# Fitting an antibody Fv to a bacterial pyrophosphokinase

The site on the bacterial enzyme 2-amino-4-hydroxy-6-hydroxymethyldihydropteridine pyrophosphokinase posed a mixed chemical problem: acidic, basic and nonpolar side chains lay close together. A binder had to cover the nonpolar surface without stranding charges or polar groups. All structures and binding effects here were computed, not measured, and may be mistaken.

Target: MPSFPTPTDPKARFVSTSSTSNTHHTSENAILIAFGANLPTDQYGAPAQTLKAALEHLAKDGDVLVDCVSSFYETAPVPVSDQPWYVNGVARLSTDLSAHDLLSRLHDVESEFGRVRRERNAARVIDLDLVAYGRELIAEDGGIQVPHPRMAERAFVLLPLRDVAPGWVHPVLNRSVEDLISDLPSDQQIRQQADR

Starting Fv: VH: EVQLVESGGGLVQPGGSLRLSCAASGFTFSSYDMHWVRQAPGKGLEWVSAITGTGKFTYYADSVKGRFTISRDNSKNTLYLQMNSLRAEDTAVYYCARGQITGFSPWGGFDVWGQGTLVTVSS VL: DIQMTQSPSSLSASVGDRVTITCQASQDIRYFVNWYQQKPGKAPKLLIYDADDLETGVPSRFSGSGSGTDFTFTISSLQPEDIATYYCQQGDYLPLTFGQGTKVEIK

Modelled complex:
Amino acid sequence: MPSFPTPTDPKARFVSTSSTSNTHHTSENAILIAFGANLPTDQYGAPAQTLKAALEHLAKDGDVLVDCVSSFYETAPVPVSDQPWYVNGVARLSTDLSAHDLLSRLHDVESEFGRVRRERNAARVIDLDLVAYGRELIAEDGGIQVPHPRMAERAFVLLPLRDVAPGWVHPVLNRSVEDLISDLPSDQQIRQQADR
Amino acid sequence: EVQLVESGGGLVQPGGSLRLSCAASGFTFSSYDMHWVRQAPGKGLEWVSAITGTGKFTYYADSVKGRFTISRDNSKNTLYLQMNSLRAEDTAVYYCARGQITGFSPWGGFDVWGQGTLVTVSS
Amino acid sequence: DIQMTQSPSSLSASVGDRVTITCQASQDIRYFVNWYQQKPGKAPKLLIYDADDLETGVPSRFSGSGSGTDFTFTISSLQPEDIATYYCQQGDYLPLTFGQGTKVEIK
């Protein structure tokens, strides 16, 4: 099983953005994606293994590097249901892809993994979303939204985000990740997965 | 048991203002993104505005940007829409709607709707 | 804005008929399409979310399918209480947008 770098062993990379500035690796300039799954697949097994396979697939062409991956977290469905808990995490990336091209790549990976789902009402195989792209603010009609419109409200994003970018500050709210965590609603049940 | 109840609609002249309220019950209000969706008489549905669960982010359709303000008071389980500089084309039934929470879906479907409140803008 | 184009704009069918409504998005929205039923004088009601998931309490004669840009909503056996206008809506990107609606009537 290939291993990903952990938050305690970050790797630096300079990343150019469409904003015409070179982006240095810092928590403030992080490129962050969120990932989730809640059902096993025949091909990859448990949700955590499916997510690891998806991250390997994302990085396979060398134009996206996975710098570190958070711990995996288990989160309860909201509203409460009989659906299995989700397995969630965040990865910090290095890439010269624009935010638009990166999001398109994430959707391509989702689509490839989702094509194995044929059952009605089956839970999604994987979800991948762009959470932040450095300090870029993008809000396009019918298009990309960066930072992700819901991230500041979700434990399943914020807790793993802290693992990979503890110094991250929301570029609109100007709030630290710790401040955003302290504001979370109490009914977002989340726990760190025991198997690292 | 989950309910949304709108109020505050009525007749108003062009250029006027009106504030709609939506009282929520039967669920943890602060966990859900909330929306306003309107329907002009005999027409289809048009999304108007959204606000995140804690109220930190708001979003608007271009047709209402700068004139409408969405807000919420989570201690009162109430969603609001302040409508200023009203125009005849704002005439519609206004629904408040709850957005589903599903995985990483950017915006869920609207799984709970109020009954609607009519806003009529005419001279 | 992502345009959602429904077909047909209206239809008449007999009780027991299979009814199919299509919805085309102007760009790829993955599977984030939702379908609503609106009866005269009432608020819309969510029937299908995320292309093919049935909302709780909705009869199994309603179904959805599709991904990308092309989506289909089906009533397998039309019932008198299904007289309504049906809307698709994309939930992937802001602004959220609805199809123009399909009015379903009984012959």

H: and L: mark the binder's heavy and light chains, and unprefixed residues are the target's. Numbering is sequential along each chain. Each variant was compared with the template, the best design so far, which changed only where stated.

## H:I101->D/H:G103->F

In CDR-H3, H:I101 lay against V78 and R154, while H:G103 grazed Y86 and F156. The variant was predicted to bind more tightly and became the template. H:D101 formed salt bridges with R150 and R154, and H:F103 packed against Y86, N88 and F156. Charge pairing, added burial or both could have helped.

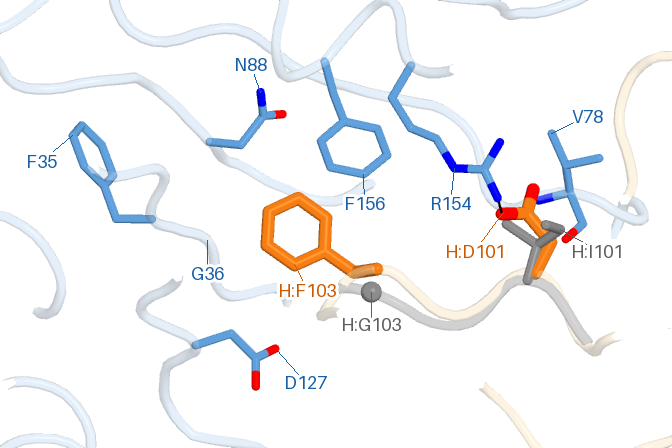
H:G103->F/H:I101->D near V78, N88, R154 and F156, with old side chains gray, new ones orange and target residues blue. Throughout, dashed lines are the polar contacts of just the one model drawn; some don't hold up in repeat predictions, and the text doesn't count them.

## H:F103->N/H:P106->H

H:F103 rested on Y86, N88 and F156, and the H:P106 backbone hydrogen-bonded to R150. Predicted binding tightened again, making this the template. H:H106 kept the backbone bond, while H:N103 hydrogen-bonded to T75 and the backbone of A76 and V78. The amide probably suited these polar groups, though removing proline may also have helped the loop settle.

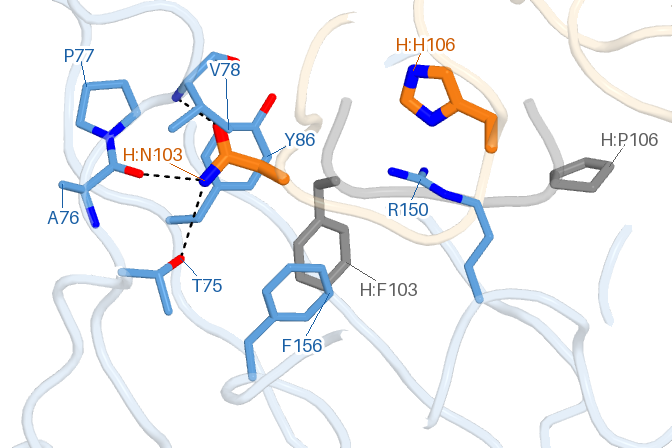
H:F103->N/H:P106->H beside T75, A76, V78 and R150.

## H:F104->W/L:R30->S

H:F104 sat against the strand residues A34–G36 and D127–D129. In CDR-L1, L:R30 touched H107 and paired with E110 and D129. The prediction was weaker binding. Tryptophan occupied much the same pocket, but serine only brushed D127, so the lost salt bridges were a likely cost.

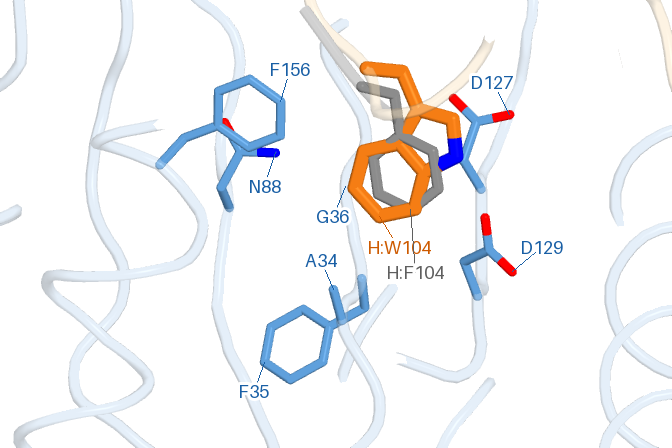
H:F104->W among A34, F35, G36 and D127.

## H:N103->L/L:R30->W

H:N103 had bonded to T75 and the adjoining backbone, and L:R30 to the acids E110 and D129. This variant was predicted to bind far more weakly. No reliable pose emerged, so blaming the loss of these polar interactions remained a guess.

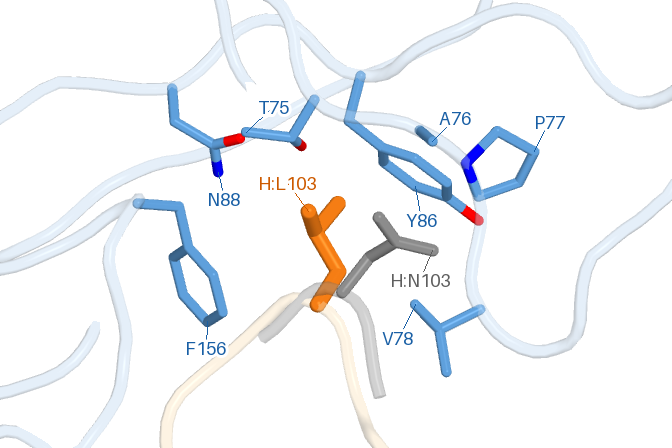
H:N103->L with T75, A76, V78 and Y86.

## H:D101->V/L:R30->Q/L:Y31->M

H:D101 paired with R154, L:R30 with E110 and D129, and L:Y31 hydrogen-bonded to D127. Modelled binding weakened. In a shifted pose, valine touched only V78, glutamine bonded to H107 and R124, and methionine met R115. Neutral replacements apparently could not make up for the salt bridges.

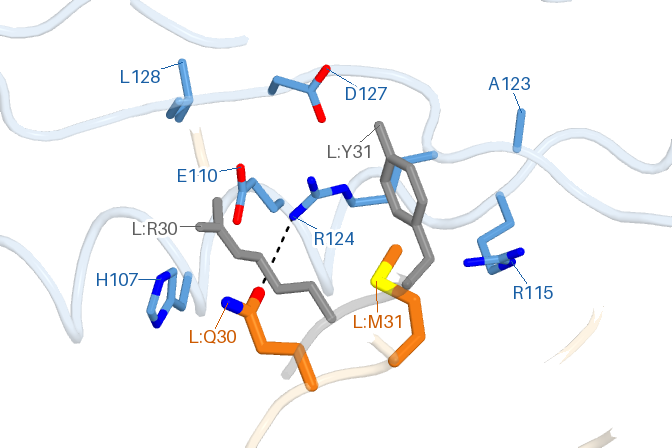
L:R30->Q/L:Y31->M near H107, E110, R115 and R124.

## H:D33->E/H:G55->R/L:D53->N

H:D33 in CDR-H1 paired with R150, H:G55 in CDR-H2 had no stable partner, and L:D53 in CDR-L2 paired with R124. Together the mutations were predicted to bind more tightly, giving a new template. The longer H:E33 reached both R150 and R154. H:R55 paired with D183 and bonded to the A152 and L180 backbone, despite nearby R175, while L:N53 bonded to Q83. Any of these could have contributed.

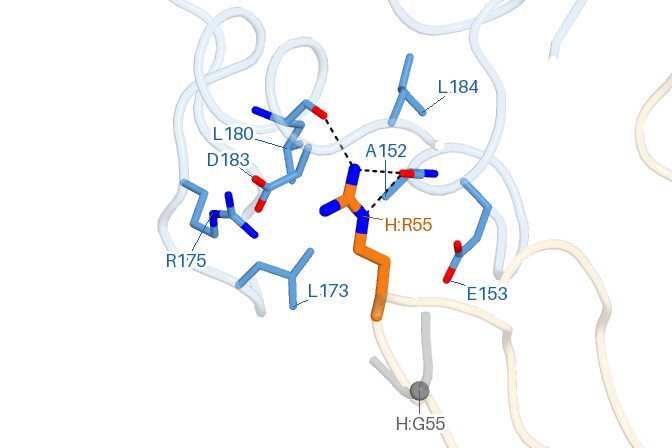
H:G55->R near A152, R175, L180 and D183, with the old binder superimposed on the new pose.

## H:Q100->L/L:I29->R/L:F32->Y

H:Q100 leaned on P79, L:I29 had no lasting contact, and L:F32 skimmed D127. Weaker binding was predicted. Leucine stayed on P79, arginine bonded to the G142 backbone, and tyrosine bonded to D127. However, H:N103 lost its bonds to T75 and N88, suggesting that the new contacts came at CDR-H3's expense.

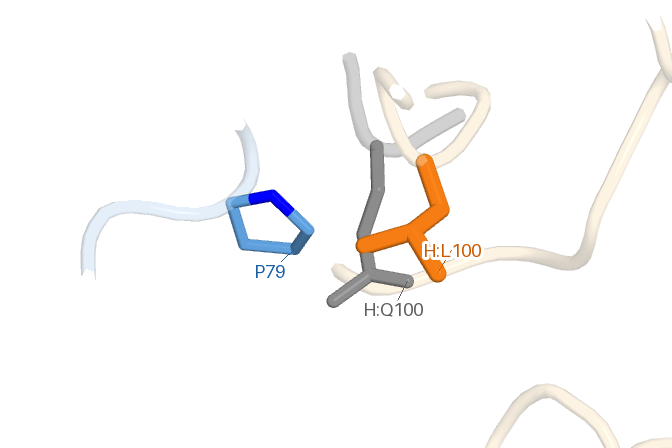
H:Q100->L beside P79.

## H:N103->F/L:F32->Y

H:N103 bonded to T75, A76, V78 and N88, whereas L:F32 hardly reached D127. The pair was predicted to bind more weakly. Tyrosine found no steady partner. H:F103 moved onto F35 and D127, which H:F104 vacated, so the neighboring rings may have competed for one pocket.

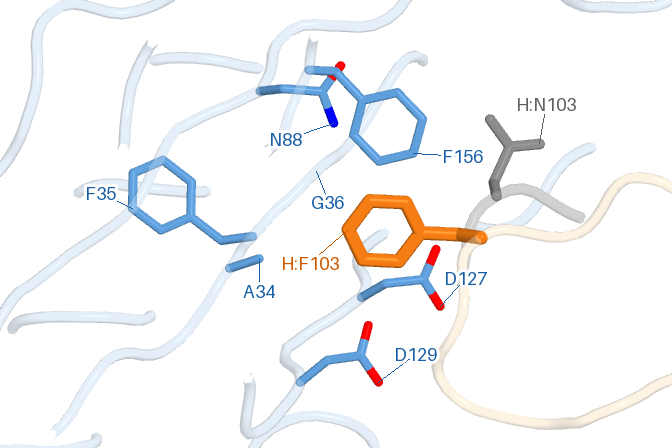
H:N103->F near F35, D127 and F156, with the old binder superimposed on the new pose.

## H:R55->V/H:F104->P

H:R55 paired with D183, and H:F104 filled the pocket by A34–G36. Computed affinity fell. Valine kept some packing but no salt bridge, while proline contacted H148 and F156 instead of the pocket. Losing the buried ring was a plausible cause, though it was not isolated.

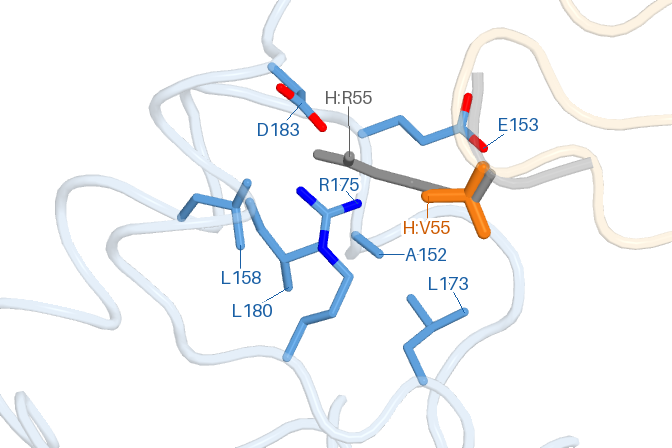
H:R55->V near A152, E153, L173 and D183.

## H:Q100->L/L:F32->K/L:Y49->W

H:Q100 and the framework residue L:Y49 both touched P79, while L:F32 grazed D127. Binding was expected to be weaker. Leucine made a backbone bond to R150, but neither lysine nor tryptophan engaged the target steadily. Uncovering P79 may have been the cost.

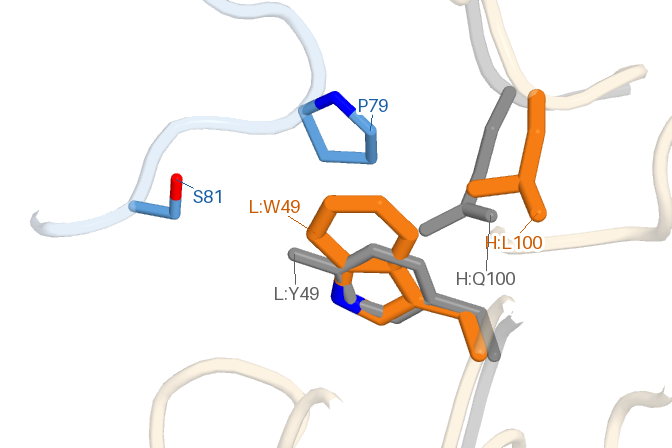
H:Q100->L/L:Y49->W near P79 and S81.

## H:G53->Y/L:Y93->N

The H:G53 backbone bonded to E153, and L:Y93 in CDR-L3 covered G142 and G143. Predicted binding dropped sharply. The pose shifted, with tyrosine at P185 and Q188 and asparagine at G142 and Q145. Both H:Y53 and H:T54 lacked the former backbone bonds to E153, hinting that this turn had little room for a ring.

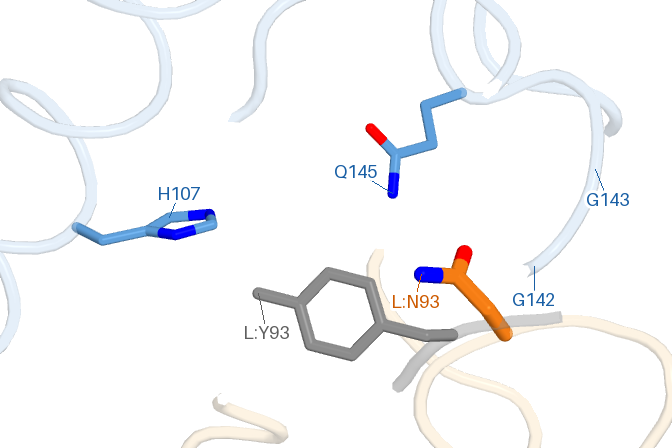
L:Y93->N beside G142, G143 and Q145.

## H:N103->K/L:F32->V

H:N103 held the T75–V78 segment, and L:F32 lay at the fringe of D127. The variant was predicted to bind more weakly. Valine made no steady contact. Lysine paired with D127, but the pose moved and H:F104 left F35 and D127, probably outweighing the new salt bridge.

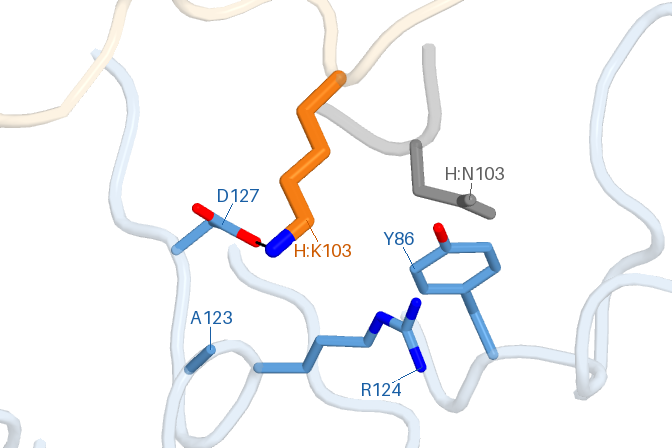
H:N103->K near Y86 and D127, with the old binder superimposed on the new pose.

## H:E33->D/H:R55->G/H:N103->G

H:E33 paired with R150 and R154, H:R55 with D183, and H:N103 bonded along T75–V78. Predicted binding was about unchanged. Aspartate kept R150, the glycines contributed little contact, and H:K56 took over D183 in a shifted pose. That did not fully explain the tolerance, but none of the replaced side chains appeared indispensable.

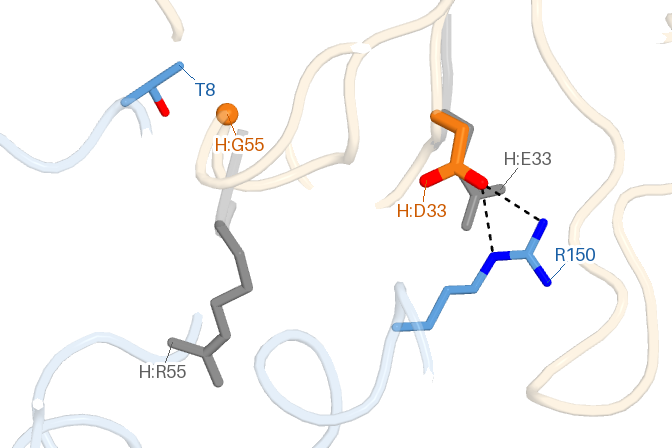
H:R55->G/H:E33->D with T8 and R150, the old binder superimposed on the new pose.

## H:E33->D/H:F57->L

H:E33 spanned R150 and R154, while H:F57 covered H170, V172 and L173. The prediction showed no clear change in binding. Aspartate retained R150 and leucine retained L173, which apparently sufficed.

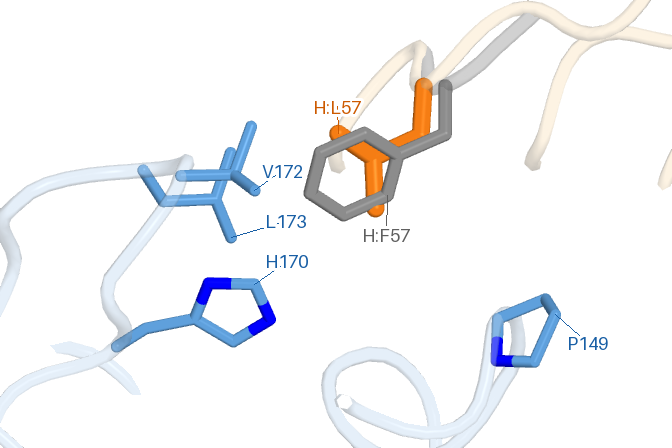
H:F57->L beside H170, V172 and L173.

## L:N53->R/L:L94->I

L:N53 bonded to Q83, and L:L94 made a backbone-to-backbone bond with G142. This variant was predicted to bind about as tightly as the template. Both bonds survived, plausibly because arginine also donates hydrogen bonds and isoleucine offered the same backbone.

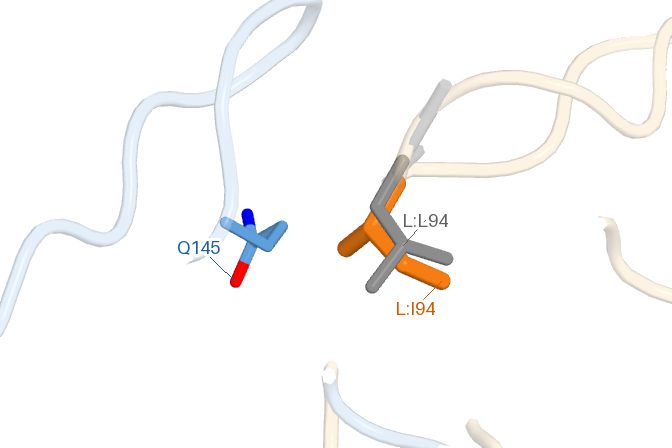
L:L94->I near Q145.

## H:D101->I/L:P95->H

H:D101 touched V78 and paired with R150 and R154, while L:P95 rested on D141. Modelled affinity declined. Histidine added a backbone bond to D141, but isoleucine kept only V78. As with valine here, leaving the arginines without this acid was the likely penalty.

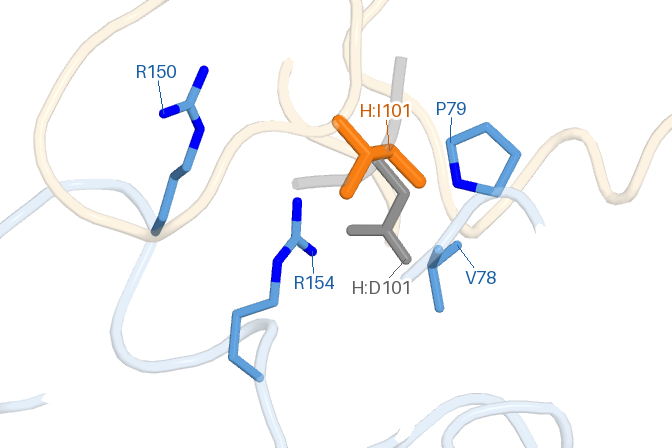
H:D101->I near V78, R150 and R154.

## H:N103->I/L:D52->K

H:N103 bonded to T75, A76, V78 and N88, and L:D52 only brushed N121. Much weaker binding was predicted. Isoleucine packed on Y86 and F156 without hydrogen bonds, and lysine grazed A123. Since glycine had been tolerated at H:103, ill-fitting bulk seemed likelier than lost bonds alone, although the charge reversal could also have mattered.

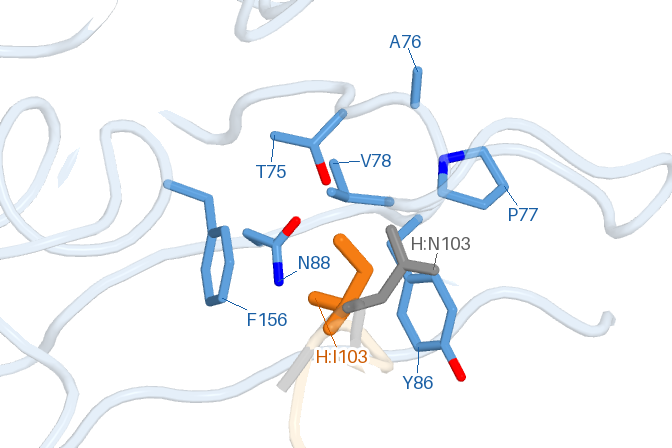
H:N103->I near T75, Y86, N88 and F156.

## The resulting design and what the target wants

The best design carried H:D33->E/H:G55->R/H:I101->D/H:G103->N/H:P106->H/L:D53->N. It was predicted to bind far more tightly than the starting Fv, with a confidently modelled interface.

Final Fv: VH: EVQLVESGGGLVQPGGSLRLSCAASGFTFSSYEMHWVRQAPGKGLEWVSAITGTRKFTYYADSVKGRFTISRDNSKNTLYLQMNSLRAEDTAVYYCARGQDTNFSHWGGFDVWGQGTLVTVSS VL: DIQMTQSPSSLSASVGDRVTITCQASQDIRYFVNWYQQKPGKAPKLLIYDADNLETGVPSRFSGSGSGTDFTFTISSLQPEDIATYYCQQGDYLPLTFGQGTKVEIK

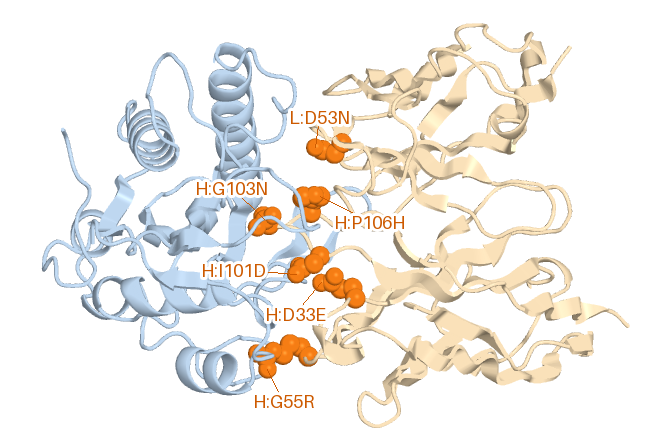
The final complex, with the target pale blue, the binder pale orange and side chains differing from the start as orange spheres.

Because mutations always came in groups, each preference is an inference. The predictions favored an interface centered on CDR-H3: aspartate at H:101 facing R150 and R154, phenylalanine at H:104 against A34–G36, and a small residue at H:103, with asparagine able to bond along T75–V78. Around this core, they favored an acid of either length at H:33, glycine at H:53 beside E153, arginine at L:30 facing E110 and D129, and aromatic cover for P79 and G142–G143 from L:Y49 and L:Y93. Arginine at H:55 suited D183 but seemed dispensable, and H:57, L:53 and L:94 tolerated the substitutions tried.

The predictions argued against replacing the charges at H:101 and L:30 with neutral side chains, exchanging H:N103 for bulkier residues, and adding peripheral contacts that pulled CDR-H3 out of place.